Antibody edits against a bacterial DUF1330 domain-containing protein

Target sequence: MAKAYLISIYSEIHDTEKLKAYAADALPALQAHGATPLARGSEIVSKEGNKPLRAVVMEFDSMEAAKKAYGSEEYKGALAKLEGGVERQLFLIEGL

Starting Fv, numbered sequentially along each chain: VH: QITLKESGPTLVKPTQTLTLTCTFSGFSLTTPGLKASWIRQPPGKALEWLASIDWKDKPRYNPSLKSRLTVTKDTSKNQVVLTMTNMDPVDTATYYCARRTQNYFDYWGQGTLVTVSS VL: DIQMTQSPSSLSTSVGDRVTITCRASQDVSDYLAWYQQKPGKAPKLLIYDANILASGVASRFSGSGSGTDFTFTISSLQPEDVATYFCQQFFVTPDTFGQGTKLEIK

This is the structural model for those sequences.
């Protein structure tokens, strides 16, 4: 069964307290559905395009697990805490 | 060659509205990631970011001044316009427009001194 | 807002000397920090971005280091044309904020 990945790439940070509150709730919410953090932070070496301010890579056992984690009530609660605090792209991608 | 130039009045009376225009060439503000920004420097003091407008025409404002600022962009004229209401003598400063490429300001205009006095 | 504090406020030294200027952020900005040079009556010029990367066309005597909250800008051998005010700027969290500047003069 192919793994799946939640990838988040931050382009702007407006409120670090909202980001901290989101992250504190989001990590356990995703881990409850099998997420494994593979990369997370701002130690980024940019090669092309704009350097992100923060990036996150979470691994799941399947796309179904990743979708369930994202749609969970716990994650929705975490996401509400982030409202307006950042600008980012967040997406799920299936592994090989 | 990338250039930016500020234009507008150099003397404004208290309570009046300041309108400054930044005219630029050598680049497009429709390129993703680019922003045009307004930054001021009161005499002998630190630079203060005022406002930016991005490639999607989304403005951002310094929260301490948000109620007084409007920034707009006219890509067809290569211009960005700052409006600042209710000017006060403490707003006397050199006003710069600058390009924000990625996460820093890589090109700046020469600046224009705006004096606010009776 | 993240406050940027520079030290010293001014510095007078000799041609050929090593110059060190520091900048401290009130909270962690990782390496999202730039250094600018501003000569009298002129706009700032970008020297260093991402804490330690020289901007294009900038002389190799300029360098930067640090991460997190503490950053250092160095001129390895001061030249007459380096007389200017130097500013740091963080670009990690909006609003962008600047240090108050360090005025560099030659004895």
């Amino acid at each position: 069964m192919a793994k799946a990945y939640l990838i988040s790439i931050y382009s702007e940070i407006h409120d670090t307290e909202k980001l901290k509150a989101y992250a504190a709730d989001a990590l356990p919410a995703l881990q409850a559905h099998g997420a494994t953090p593979l990369a997370r932070g701002s130690e980024i070496v940019s090669k092309e395009g704009n350097k992100p301010l923060r990036a996150v890579v979470m691994e799941f056992d399947s796309m179904e697990a990743a979708k369930k984690a994202y749609g969970s009530e716990e994650y929705k609660g975490a996401l509400a805490k982030l409202e307006g605090g950042v600008e980012r792209q967040l997406f799920l991608i299936e592994g090989l | 060659q990338i250039t930016l130039k500020e234009s507008g009045p150099t003397l404004v009376k208290p309570t009046q509205t300041l309108t400054l225009t930044c005219t630029f060439s050598g680049f497009s503000l429709t390129t993703p990631g680019l922003k045009a920004s307004w930054i001021r420097q009161p005499p002998g003091k630190a630079l203060e970011w005022l406002a930016s407008i991005d490639w999607k025409d989304k403005p951002r404002y310094n929260p301490s001044l948000k109620s007084r600022l409007t920034v707009t962009k006219d890509t067809s004229k290569n211009q960005v316009v700052l409006t600042m209401t209710n000017m006060d003598p403490v707003d006397t400063a050199t006003y710069y427009c600058a390009r924000r490429t990625q996460n820093y300001f890589d090109y700046w205009g020469q600046g224009t001194l705006v004096t606010v006095s009776s | 807002d993240i406050q940027m504090t520079q030290s010293p406020s001014s510095l007078s030294t000799s041609v050929g000397d090593r110059v060190t200027i520091t900048c401290r952020a009130s909270q962690d900005v990782s390496d999202y920090l730039a250094w600018y040079q501003q000569k009298p009556g002129k706009a700032p010029k970008l020297l260093i971005y991402d804490a330690n990367i020289l901007a294009s066309g900038v002389a190799s005597r300029f360098s930067g280091s640090g991460s997190g909250t503490d950053f250092t800008f160095t001129i390895s051998s001061l030249q007459p044309e380096d007389v200017a005010t130097y500013f740091c700027q963080q670009f990690f969290v909006t609003p962008d904020t600047f240090g108050q500047g360090t005025k560099l003069e030659i004895k």

All structures and binding outcomes here are computed rather than measured.

1. How does heavy R60->Y + heavy Q102->N + light S30->A compare with its parent, the starting design? Heavy R60 forms salt bridges with target E12 and E87, and packs and hydrogen-bonds with target H14. Heavy Q102 rests against target N50, and light S30 grazes target S42 and E43.

Prediction: The design comes out ahead and becomes the parent. Heavy Y60 packs and hydrogen-bonds with target E87, heavy N102 keeps target N50 and adds a hydrogen bond to the target K51 backbone, and light A30 grazes target S42. Light D50 gains a salt bridge with target K51. The new bonds to that lysine may outweigh the lost arginine contacts, but no single edit can be credited.

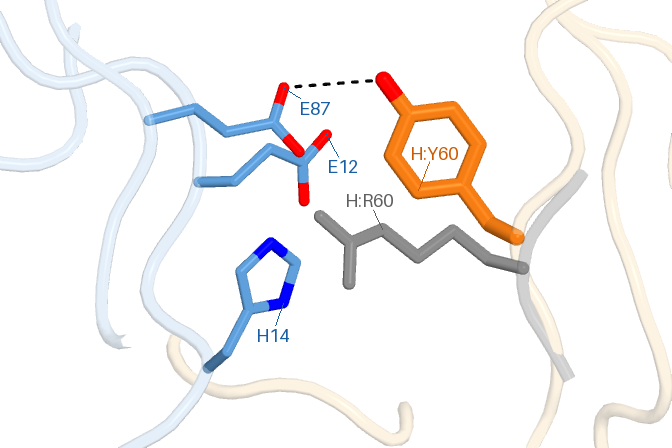
Heavy R60->Y, with the old side chain gray, the new one orange, and target E12, H14 and E87 blue. Each close-up shows one of several predicted models, with close polar atoms joined by dashes; the text counts only contacts that most of the models share.

2. What follows from heavy Y60->R + heavy N102->R + light F91->L? Heavy Y60 engages target E87, heavy N102 meets target N50 and the K51 backbone, and light F91 just reaches target L53.

Prediction: A weaker binder is expected, so the parent stays. Heavy R60 recovers its original contacts, but heavy R102 keeps only target N50. Light L91 remains marginal, while light Y32 and T94 each lose a hydrogen bond to the target backbone, at L53 and I13 respectively. The restored salt bridges apparently cannot make up for these losses.

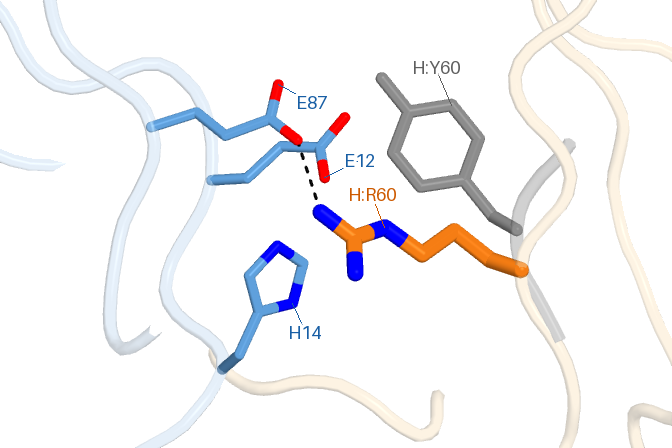
Heavy Y60->R beside target E12, H14 and E87.

3. Light V93 lies against target I13 and T16. What does light V93->I do?

Prediction: It comes out behind and is dropped. Light I93 keeps target T16 but loses I13, although heavy Y60 now reaches target H14. The extra carbon probably fits this spot less well.

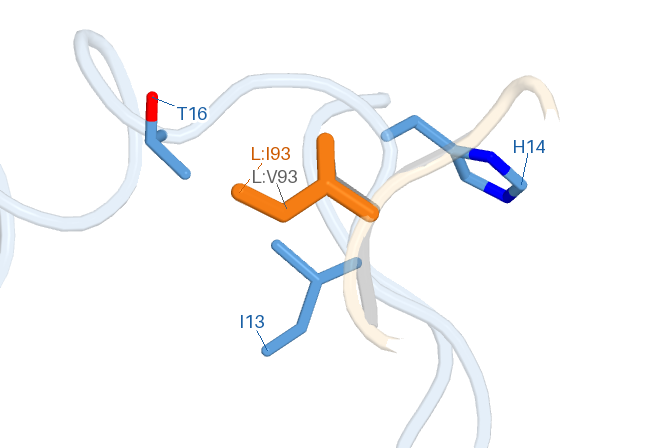
Light V93->I near target I13, H14 and T16.

4. How does heavy N102->Q + heavy N103->G + light F92->Y fare? Heavy N102 contacts target N50 and the K51 backbone, heavy N103 skims target L53, and light F92 nestles against target I13, S42 and L53.

Prediction: The predicted loss is large, and the parent stays. The complex cannot be modelled reliably, leaving the new contacts unknown. A hydroxyl in a largely nonpolar patch or a more flexible CDR-H3 could be responsible, but the edits cannot be separated.

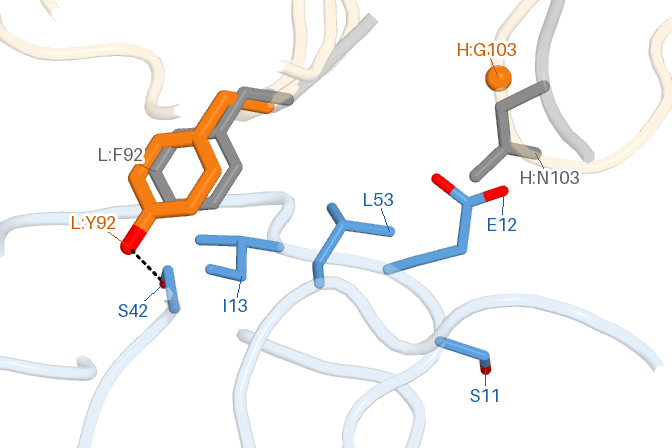
Light F92->Y + heavy N103->G with target S11, E12, I13, S42 and L53.

5. In CDR-L1, light Y32 lies along target K51, P52 and L53 and hydrogen-bonds to the backbone of the latter two. What happens with light Y32->Q?

Prediction: This design is expected to be a much weaker binder and is set aside. No trustworthy binding arrangement emerges. Glutamine can form hydrogen bonds, but it likely cannot replace the ring's broad surface and reach.

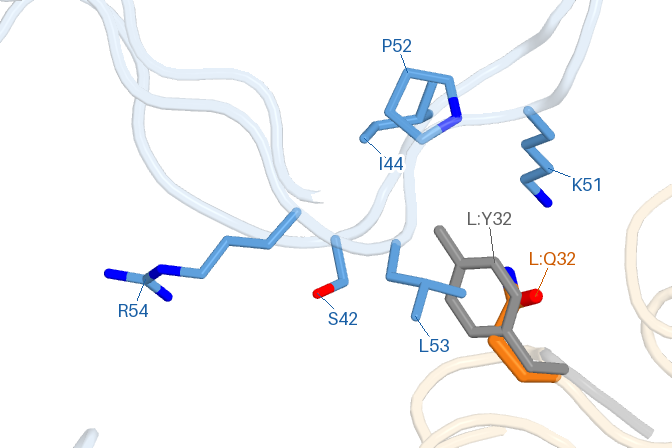
Light Y32->Q among target S42, I44 and K51 to R54.

6. What is the effect of light F92->W, where the phenylalanine meets target I13, S42 and L53?

Prediction: It falls behind the parent, which is kept. Light W92 touches the same residues, while heavy Y60 adds contact with target H14 and light Y32 with target S42. These contacts do not explain the loss, though the larger ring may fit less comfortably.

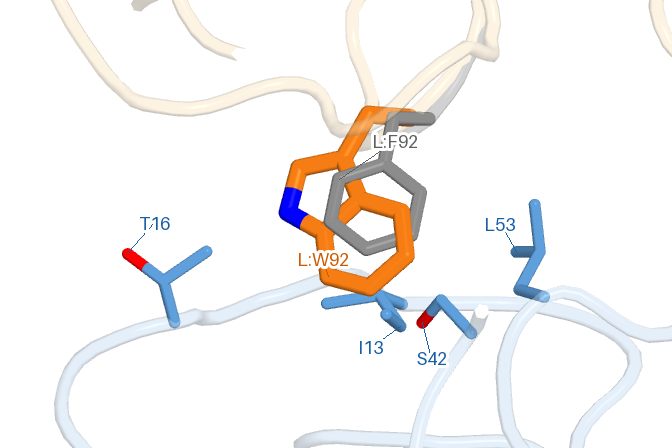
Light F92->W with target I13, T16, S42 and L53.

7. Light F91, in CDR-L3, makes only glancing contact with target L53. How does light F91->I compare?

Prediction: The two come out about level, and the parent stays. Light I91 is equally peripheral, and light Y32 loses its hydrogen bond to the target L53 backbone. An aromatic ring seems unnecessary at light 91.

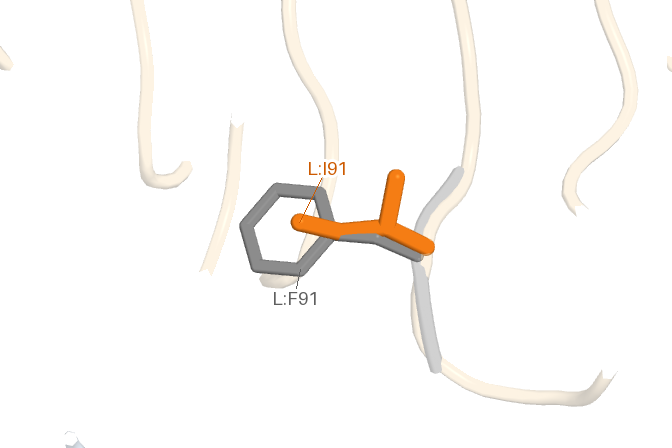
Light F91->I, with no target residue close enough to draw.

8. What about light Y32->E + light F91->G + light F92->Y? Light Y32 covers target K51 to L53, light F91 brushes target L53, and light F92 sits against target I13, S42 and L53.

Prediction: The design comes out far behind and is discarded, with no dependable model of its interface. Losing the light Y32 ring is a plausible cause, given design 5, though the glycine and the added hydroxyl may contribute.

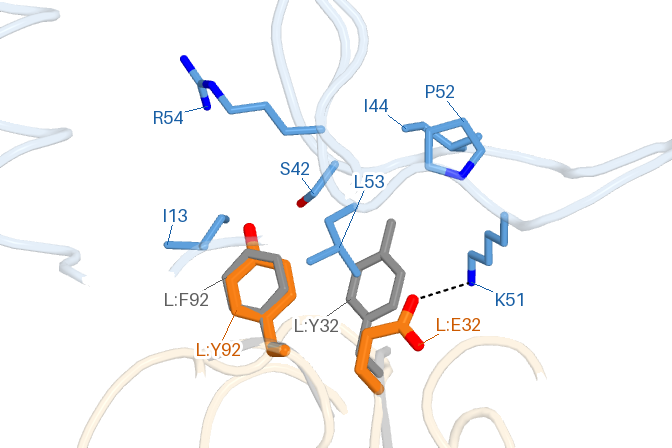
Light Y32->E + light F92->Y near target I13, S42, I44 and K51 to R54.

9. Light D31 forms a salt bridge with target K51. What does light D31->E bring?

Prediction: It brings a predicted loss, so aspartate stays. Light E31 scarcely contacts the lysine, and the bridge is gone. The charge is unchanged, which suggests that the longer side chain misplaces it.

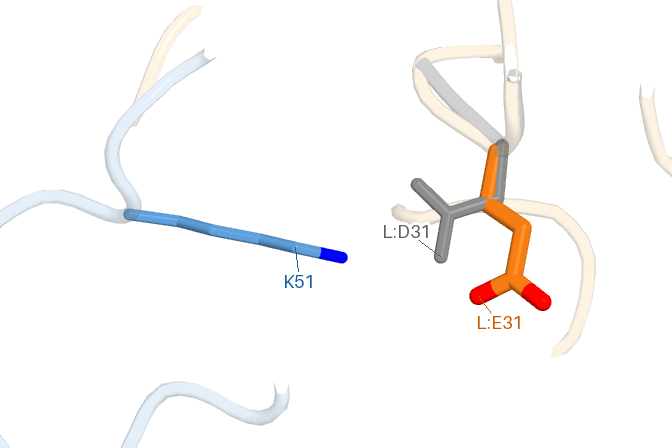
Light D31->E beside target K51.

10. How does light Q27->L fare, given that the glutamine hydrogen-bonds to target T16?

Prediction: Expected binding is essentially unchanged, and the edit is not kept. Light L27 rests against target T16, so nonpolar contact may offset the lost hydrogen bond, or the position may matter little.

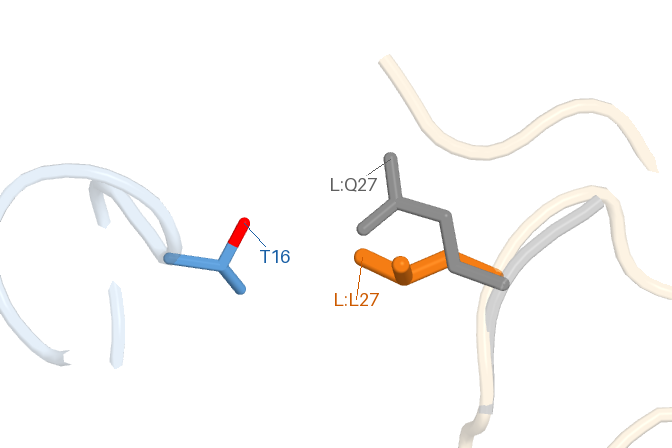
Light Q27->L beside target T16.

11. In CDR-L2, light D50 forms a salt bridge with target K51. What follows from light D50->R?

Prediction: A far weaker binder is expected, and the parent stays. The antibody cannot be placed on the target with confidence. Reversing the charge likely turns attraction to the lysine into repulsion.

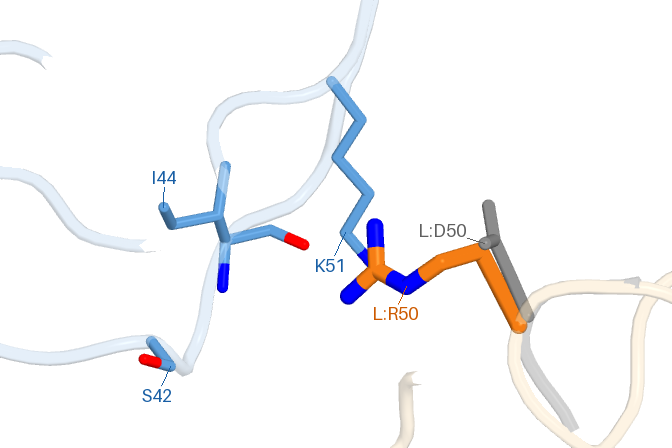
Light D50->R laid onto the parent's pose, with target S42, I44 and K51.

12. What does heavy G33->L + light Y32->A + light D50->T do? Heavy G33 skims target N50, light Y32 lines target K51 to L53, and light D50 pairs with target K51.

Prediction: The result is a large predicted loss, and none of the edits is kept. The new contacts are too uncertain to describe. Removing both a ring and a negative charge around target K51 is a likely cause, and the leucine's bulk may add to it.

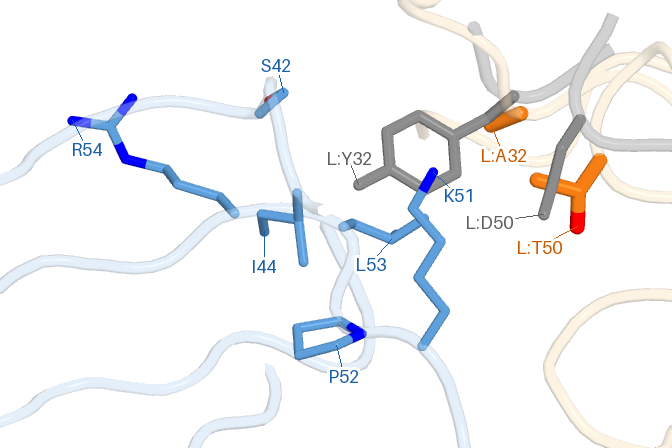
Light Y32->A + light D50->T among target S42, I44 and K51 to R54.

13. Light T94 hydrogen-bonds to the target I13 backbone through both its backbone and its side chain, and packs and hydrogen-bonds with target H14. How does light T94->Y compare?

Prediction: It comes out far behind and is dropped. Light Y94 keeps the backbone pairing and leans on target E12 and H14, but the side-chain hydrogen bonds vanish. Heavy Y60 gains contact with target H14 but loses its hydrogen bond to target E87, and light D50 loses its salt bridge. Tyrosine probably holds its hydroxyl too far out and shifts the wider interface.

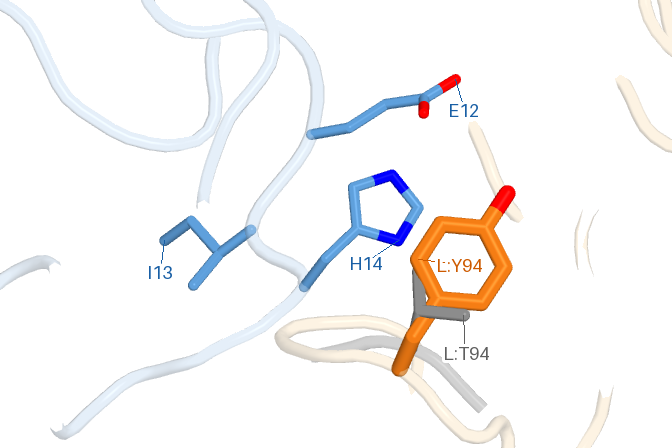
Light T94->Y with target E12, I13 and H14.

14. What happens with light F91->P, where the phenylalanine only brushes target L53?

Prediction: This design is expected to be a stronger binder and becomes the parent. Light P91 still hardly meets target L53, heavy Y60 gains contact with target H14, and light Y32 loses its hydrogen bond to the target L53 backbone. Both shifts also occur in designs that fall behind, so contacts alone do not explain the gain. Proline may stiffen CDR-L3 in a useful shape.

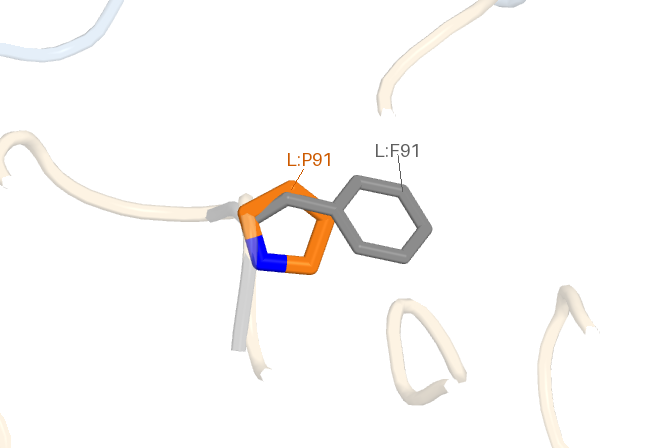
Light F91->P, with no target residue near enough to show.

15. Light Y32 now rests on target K51 and L53 and hydrogen-bonds to the target P52 backbone. What is the effect of light Y32->N?

Prediction: The design trails the parent, so tyrosine stays. Light N32 only grazes target K51 and L53, and heavy N102 loses its hydrogen bond to the target K51 backbone. As with the other replacements here, the missing ring is the likely problem.

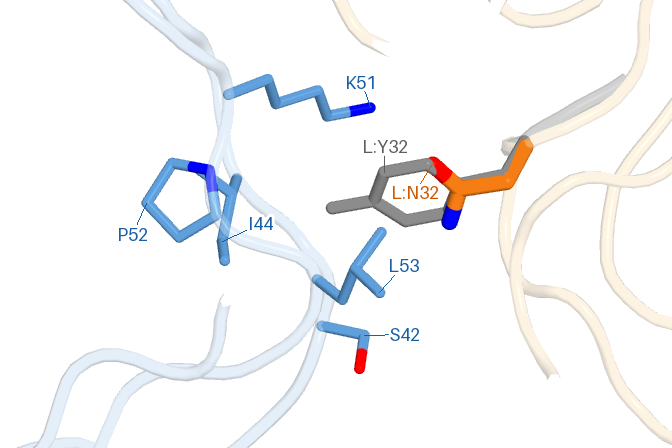
Light Y32->N near target S42, I44, K51, P52 and L53.

16. Heavy G33, in CDR-H1, lies just within reach of target N50. How does heavy G33->S fare?

Prediction: A loss is predicted, and glycine stays. Heavy S33 makes similarly faint contact, light D50 adds packing against target K51, and heavy Y60 loses contact with target H14. The cause is unclear, though the loop may need glycine's small size or backbone freedom.

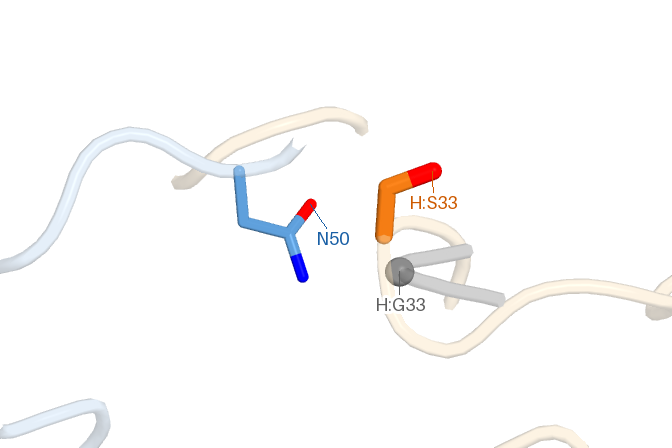
Heavy G33->S beside target N50.

The best overall is design 14, which carries heavy R60->Y + heavy Q102->N + light S30->A + light F91->P. It comes out far ahead of the start in the prediction, and its interface is modelled with confidence.

Final sequence: VH: QITLKESGPTLVKPTQTLTLTCTFSGFSLTTPGLKASWIRQPPGKALEWLASIDWKDKPYYNPSLKSRLTVTKDTSKNQVVLTMTNMDPVDTATYYCARRTNNYFDYWGQGTLVTVSS VL: DIQMTQSPSSLSTSVGDRVTITCRASQDVADYLAWYQQKPGKAPKLLIYDANILASGVASRFSGSGSGTDFTFTISSLQPEDVATYFCQQPFVTPDTFGQGTKLEIK

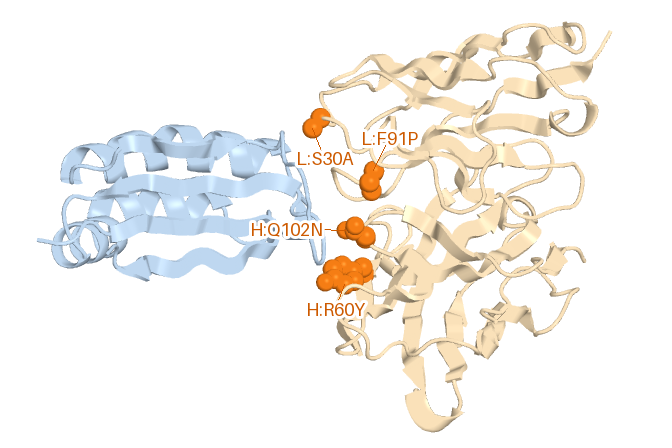
The final complex, with the target pale blue, the binder pale orange and side chains that differ from the start as orange spheres.

What does this target want from a binder? Around target K51, the predictions favor short acidic side chains at light 31 and 50, and a tyrosine at light 32 that both packs on the target and bonds to its backbone. Asparagine at heavy 102 adds another backbone hydrogen bond. Across target I13, H14, T16 and L53, they favor a closely fitted CDR-L3, with proline at light 91, phenylalanine at 92, valine at 93 and threonine's short, hydroxyl-bearing side chain at 94. Target E12 and E87 pair with heavy K35 and K58 respectively, neither of which is varied, and both also meet heavy Y60. That tyrosine, like heavy N102 and light A30, is supported only in combination with other edits.

The predictions disfavor removing the ring at light 32, putting a positive charge at light 50, and enlarging light 31, 92, 93 or 94 or heavy 33. Leucine at light 27 and isoleucine at light 91 appear tolerated but bring no predicted gain.